# Mutating a nanobody against a large polyvalent protein-associated domain

The target, a large polyvalent protein-associated domain-containing protein from the Microgenomates group: MTNLKEEIYLIYKKVRTIKNPDIKQKVVFNRYGWIHLSFDSRGHRRSSRDRRLRLNLFRYAHEVVRNSKCIIKETEGRIKSKRGKERSVKYYEIASICNGGKNHITVTIRKIENGNSHFWSIRRTSTKTKKALKKEGLL

The starting nanobody: QVQLVESGGGLVQAGGSLRLSCAASGFTSSTLLMGWYRQAPGKQRELVAAISGGGRTKYGDSVKGRFTISRGNAKNTVYLQMNSLSVEDTAVYYCARFYNFIISYTSEDDVRYWGQGTQVTVSS

The site combines a target strand, Ile72 to Glu76, with a helix bearing Ala132, Leu133, Lys135 and Glu136. Loop residues, including Ile71 and Leu138, adjoin them. Numbering is sequential along each chain, with no antibody scheme.

All structures and outcomes here are a model's predictions, plausible but untested. Every mutation is in the binder, and each mutant is compared with the parent, the best design so far.

## Arg97 to Ser, Phe101 to His

Is this mutant predicted to bind more tightly or more loosely than the parent?

Result: Far more loosely. In the parent's CDR3, Arg97 forms a salt bridge with target Glu74, and Phe101 lies against target Ile72, Thr129, Ala132, Leu133 and Glu136. The mutant cannot be placed reliably, but losing either the charge or the hydrophobic ring could matter.

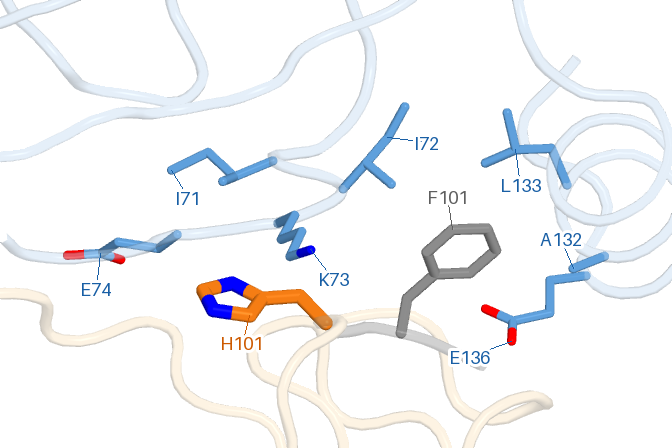
Phe101 to His, old side chain gray and new orange, with target residues including Ile72 and Leu133 in blue. Here and below, any dashes link polar atoms that lie close in one sampled model; the text goes by what most predictions agree on, which may be fewer bonds.

## Ser29 to Val, Tyr99 to Phe, Phe101 to Ala

Do these mutations cost any predicted binding?

Result: Yes, a great deal. Ser29 in CDR1 touches target Ile71, and Tyr99 in CDR3 pairs backbones with target Glu74, as Phe also could. The cavity left by Ala101 is the likelier culprit, though the mutations come together and the new geometry is uncertain.

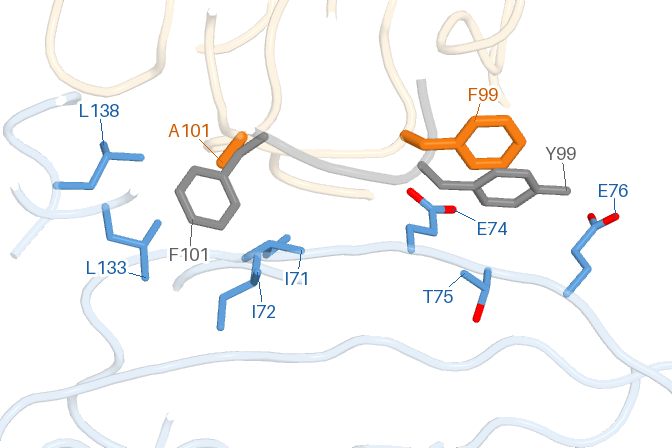
Phe101 to Ala and Tyr99 to Phe, with target Ile72, Glu74 and Leu133.

## Thr31 to Val, Arg56 to Asn, Tyr105 to Trp

Is this combination expected to enhance or reduce affinity?

Result: It is expected to reduce it. Thr31 in CDR1 grazes target Cys70, Ile71 and Leu138, Arg56 in CDR2 rests on target Lys135 and Glu136, and Tyr105 in CDR3 hydrogen-bonds to target Lys128. Any relief of repulsion from target Lys135 seems outweighed, but no dependable structure shows how.

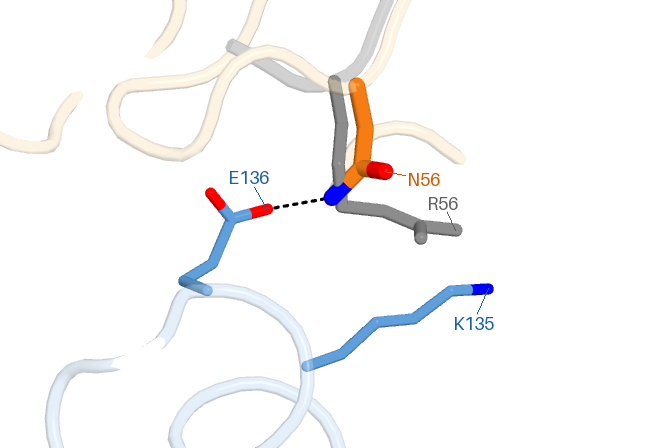
Arg56 to Asn, with target Lys135 and Glu136.

## Phe101 to Asn

Is this mutant modelled as a tighter or a looser binder?

Result: Much looser. A small polar amide replaces the ring between target Ile72 and the helix. The mutant's placement is unresolved, but this lone mutation suggests that the patch needs a large hydrophobic partner, consistent with the His and Ala mutants.

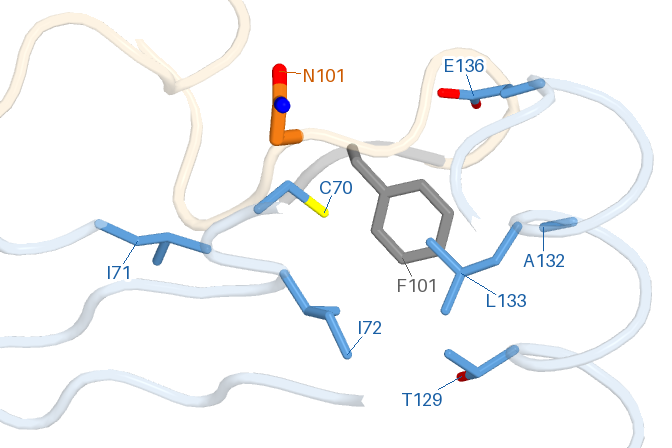
Phe101 to Asn, with target Ile72, Ala132 and Leu133.

## Gly55 to Val, Arg97 to Ile

Does this pair cost anything in computed binding?

Result: Yes, binding weakens. Gly55 in CDR2 only brushes target Glu136, while Arg97 pairs with target Glu74. Ile cannot make that salt bridge, and Val may strain the loop. With no reliable complex, neither explanation is established.

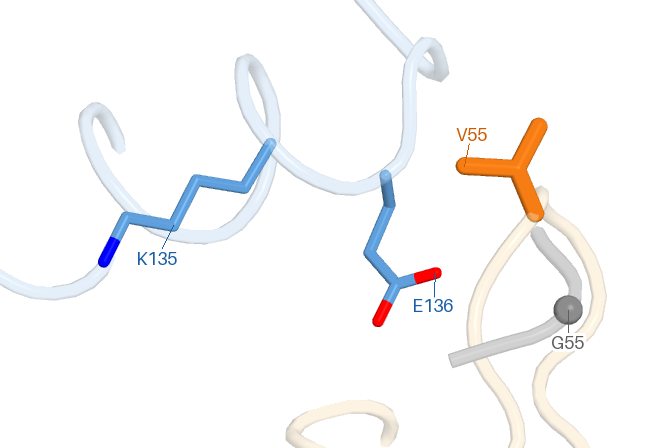
Gly55 to Val, with target Lys135 and Glu136.

## Gly54 to Asp, Tyr113 to His

Should we expect these mutations to raise or lower affinity?

Result: Expect a large drop. The Gly54 backbone in CDR2 hydrogen-bonds to target Glu136, and Tyr113 in CDR3 lightly contacts target Glu76. Asp54 would put one negative charge beside another, a plausible penalty, although the mutant's position is uncertain.

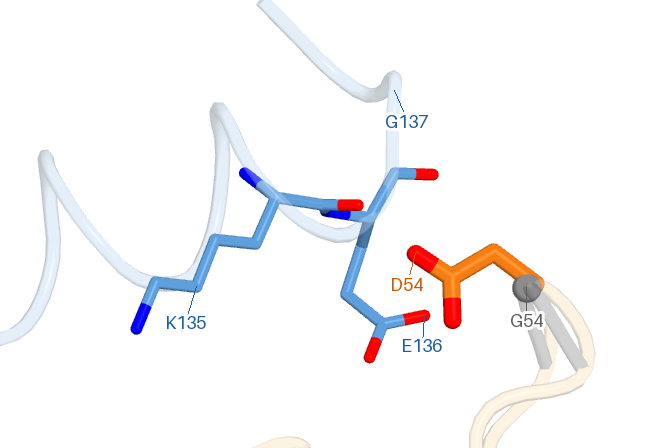
Gly54 to Asp, laid onto the parent's pose, with target Lys135, Glu136 and Gly137.

## Thr28 to Lys, Leu32 to Ile, Ile102 to Met

Is predicted binding tighter or looser than the parent's?

Result: Looser. In CDR1, Thr28 hydrogen-bonds to target Glu74 and Leu32 leans on target Ile72 and Glu74. Ile102 in CDR3 meets target Ala132. Reshaping any of these side chains could spoil the fit, and the model cannot position the mutant well enough to say which.

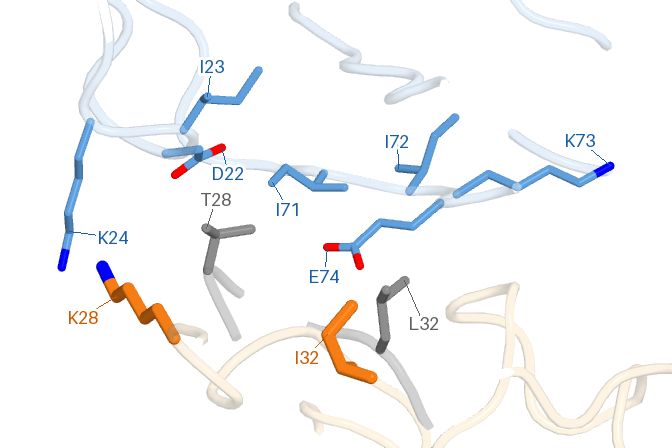
Thr28 to Lys and Leu32 to Ile, laid onto the parent's pose, with target Ile72 and Glu74.

## Asn100 to Pro, Arg112 to Lys

Do these CDR3 mutations carry a predicted binding cost?

Result: Yes, a large one. Asn100 skims target Ile72 and Lys73, and Arg112 forms a salt bridge with target Glu76. Lys keeps the charge, whereas Pro may distort the backbone beside Phe101. That remains an inference, since no trustworthy complex emerges.

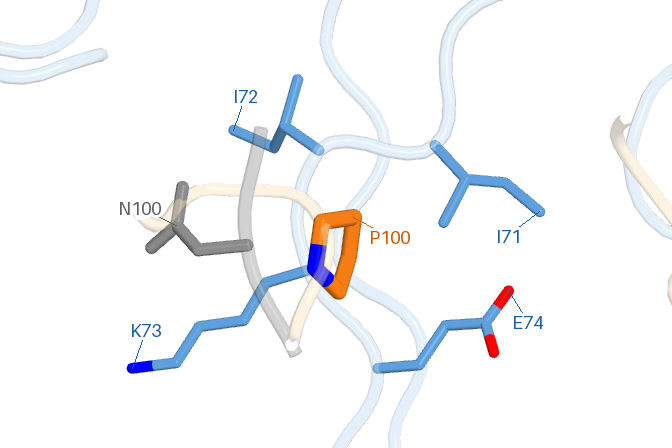
Asn100 to Pro, laid onto the parent's pose, with target Ile72 and Lys73.

## Phe101 to Lys, Tyr113 to Lys

Are these lysines expected to enhance or reduce affinity?

Result: They are expected to reduce it sharply. Tyr113 has little contact with target Glu76 to lose, but Lys101 would bring a charge to hydrophobic target Ile72 and Leu133. The new contacts are unknown, though the outcome fits the other Phe101 mutants.

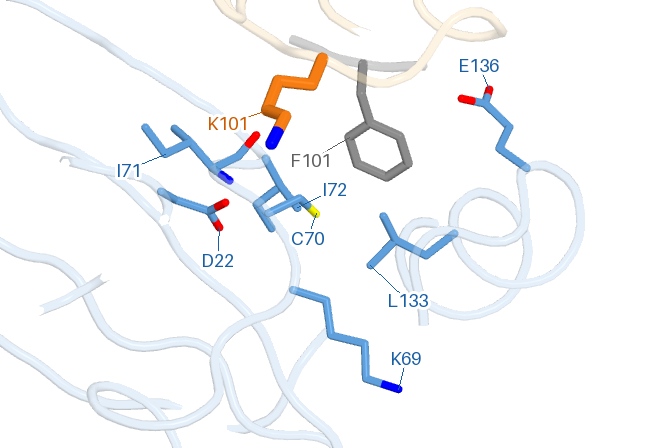
Phe101 to Lys, with target Ile72, Leu133 and Glu136.

## Thr28 to Asn, Tyr113 to Glu

Does the model make this mutant a tighter or a looser binder?

Result: A far looser one. Asn28 may not reproduce the Thr28 hydrogen bond to target Glu74, and Glu113 could be repelled by target Glu76. The mutant has no clear placement, so either or both may be responsible.

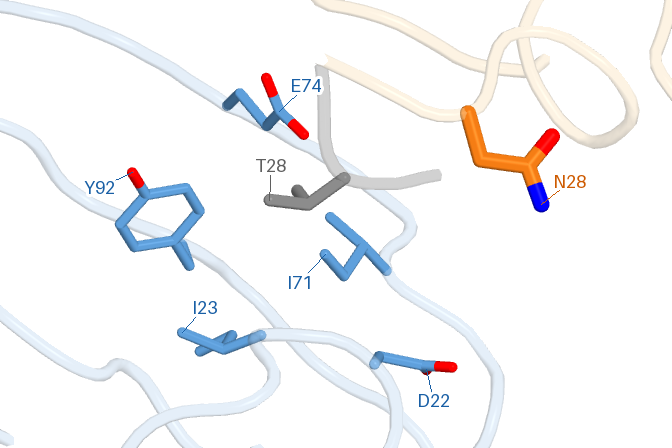
Thr28 to Asn, laid onto the parent's pose, with target Ile23, Ile71 and Glu74.

## Ser29 to Gly, Thr31 to Asp, Tyr99 to Asn

Does this combination cost any predicted binding?

Result: No, it gains binding and becomes the parent. Gly29 trades close contact with target Ile71 for glancing contacts with target Asp22, Ile71 and Glu74, while Asp31 settles against target Leu138. Asn99 keeps the backbone hydrogen bond to target Glu74 but leaves target Thr75, and Arg97 loses its salt bridge. These contacts do not readily explain the gain.

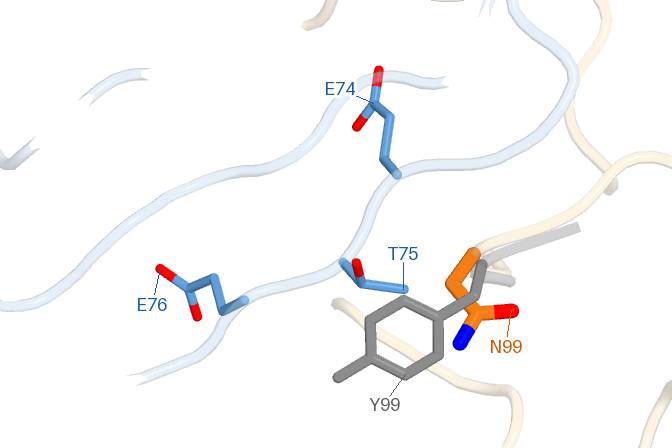
Tyr99 to Asn, with target Glu74, Thr75 and Glu76.

## Asp31 to Thr

Is returning to Thr expected to enhance or reduce affinity?

Result: It is expected to enhance it, and the mutation is carried forward. Thr31 keeps the contact with target Leu138, adds target Cys70 and hydrogen-bonds to the backbone of target Ile71. Its methyl and hydroxyl probably suit this largely nonpolar spot better than a carboxylate.

Elsewhere, Arg97 regains its salt bridge, Phe101 reaches target Leu138, and Leu32 exchanges target Glu74 for Ile71. Binder Ser52 and Gly54 lose their hydrogen bonds to target Glu136.

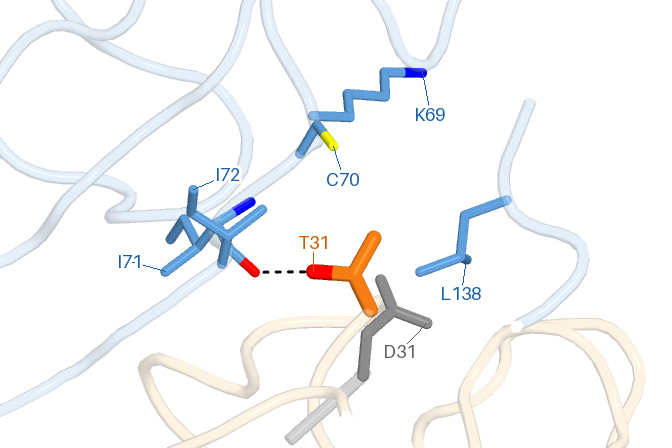
Asp31 to Thr, with target Cys70, Ile71 and Leu138.

## Arg97 to Gln

Is this mutant predicted to bind more tightly or more loosely?

Result: More loosely, so Arg97 stays. Neutral Gln loses the salt bridge with target Glu74 and finds no lasting contact. Phe101 shifts from target Leu138 to Thr129, and binder Ile103 lets go of target Glu136. Hydrogen bonds gained from Ser52 to target Glu136 and from Tyr105 to target Lys128 apparently fail to compensate.

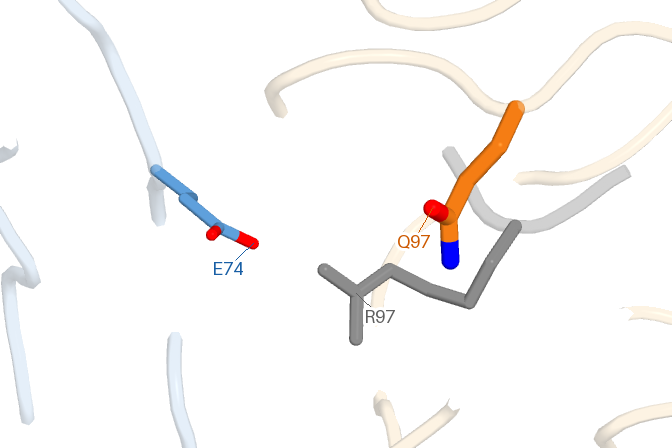
Arg97 to Gln, with target Glu74.

## Asn99 to Arg, Arg112 to Ala

Does this pair cost anything in modelled binding?

Result: No, binding improves, and both mutations are kept. Arg99 retains the backbone hydrogen bond to target Glu74. Ala112 hardly reaches the target, giving up salt bridges with its Glu74 and Glu76 but also removing a positive charge near its Lys90. Less repulsion may help, as may Arg99's charge near the acidic strand, but neither is tested alone.

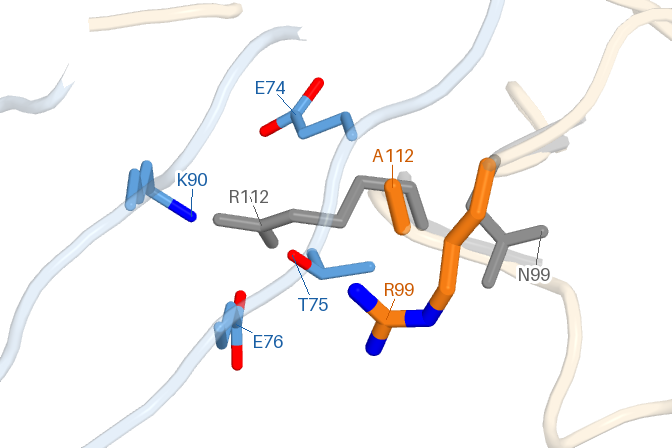
Asn99 to Arg and Arg112 to Ala, with target Glu74, Glu76 and Lys90.

## Gly54 to Ser, Ile103 to Leu

Are these mutations expected to enhance or reduce affinity?

Result: Neither. Predicted affinity is about the same, and the parent stays. Ser54 hydrogen-bonds to target Glu136 through both backbone and side chain, while Leu103 in CDR3 loses Ile103's backbone bond to it. Binder Thr28, Ser52 and Phe101 gain contacts, but binder Phe27 leaves target Asp22, Ile23 and Ile71. The gains and losses seem to cancel.

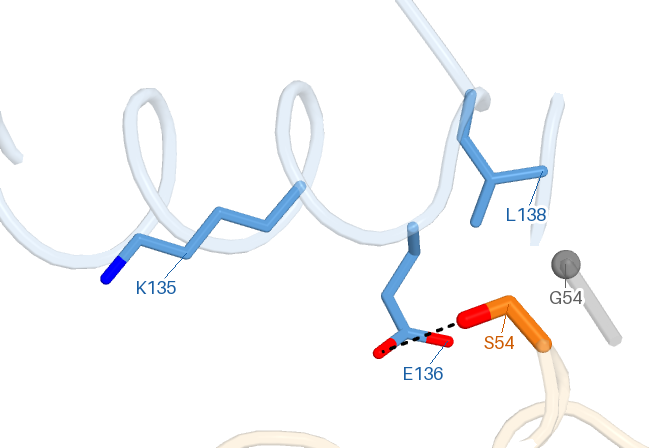
Gly54 to Ser, with target Lys135, Glu136 and Leu138.

## What does this target want from a binder?

The best design overall: QVQLVESGGGLVQAGGSLRLSCAASGFTGSTLLMGWYRQAPGKQRELVAAISGGGRTKYGDSVKGRFTISRGNAKNTVYLQMNSLSVEDTAVYYCARFRNFIISYTSEDDVAYWGQGTQVTVSS

It differs from the start by Ser29 to Gly, Tyr99 to Arg and Arg112 to Ala. It is predicted to bind far better, with moderate confidence in the modelled interface.

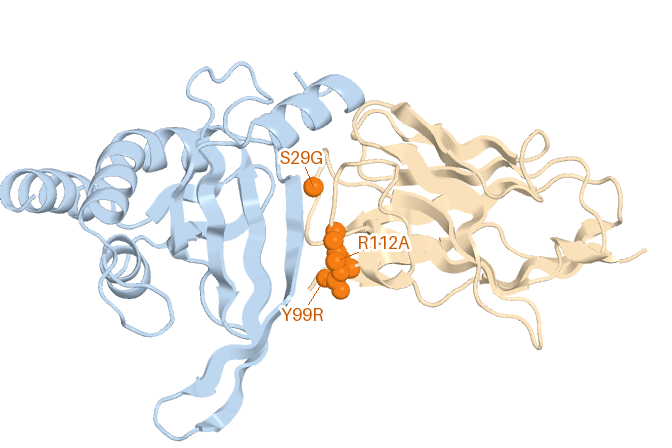
The final complex, target pale blue and binder pale orange, with side chains that differ from the start as orange spheres.

The predictions favor a hydrophobic ring at binder position 101, against target Ile72, Ala132, Leu133 and Leu138. They also favor Arg97 opposite target Glu74, and Thr over Asp at position 31. Binder Phe27, Leu32 and Ile102 add nonpolar contact, Tyr113 hydrogen-bonds to target Glu74, and Arg56 pairs with target Glu136, though none is tested alone.

Binder position 99 bonds through its backbone, which Tyr, Asn and Arg all allow. Small residues are accepted at 29 and 112 in the combinations tried.

The predictions argue most clearly against a small, polar or charged residue at 101 and against neutralizing Arg97. More tentatively, they disfavor Pro at 100 and acidic side chains at 54 or 113, near the target's glutamates.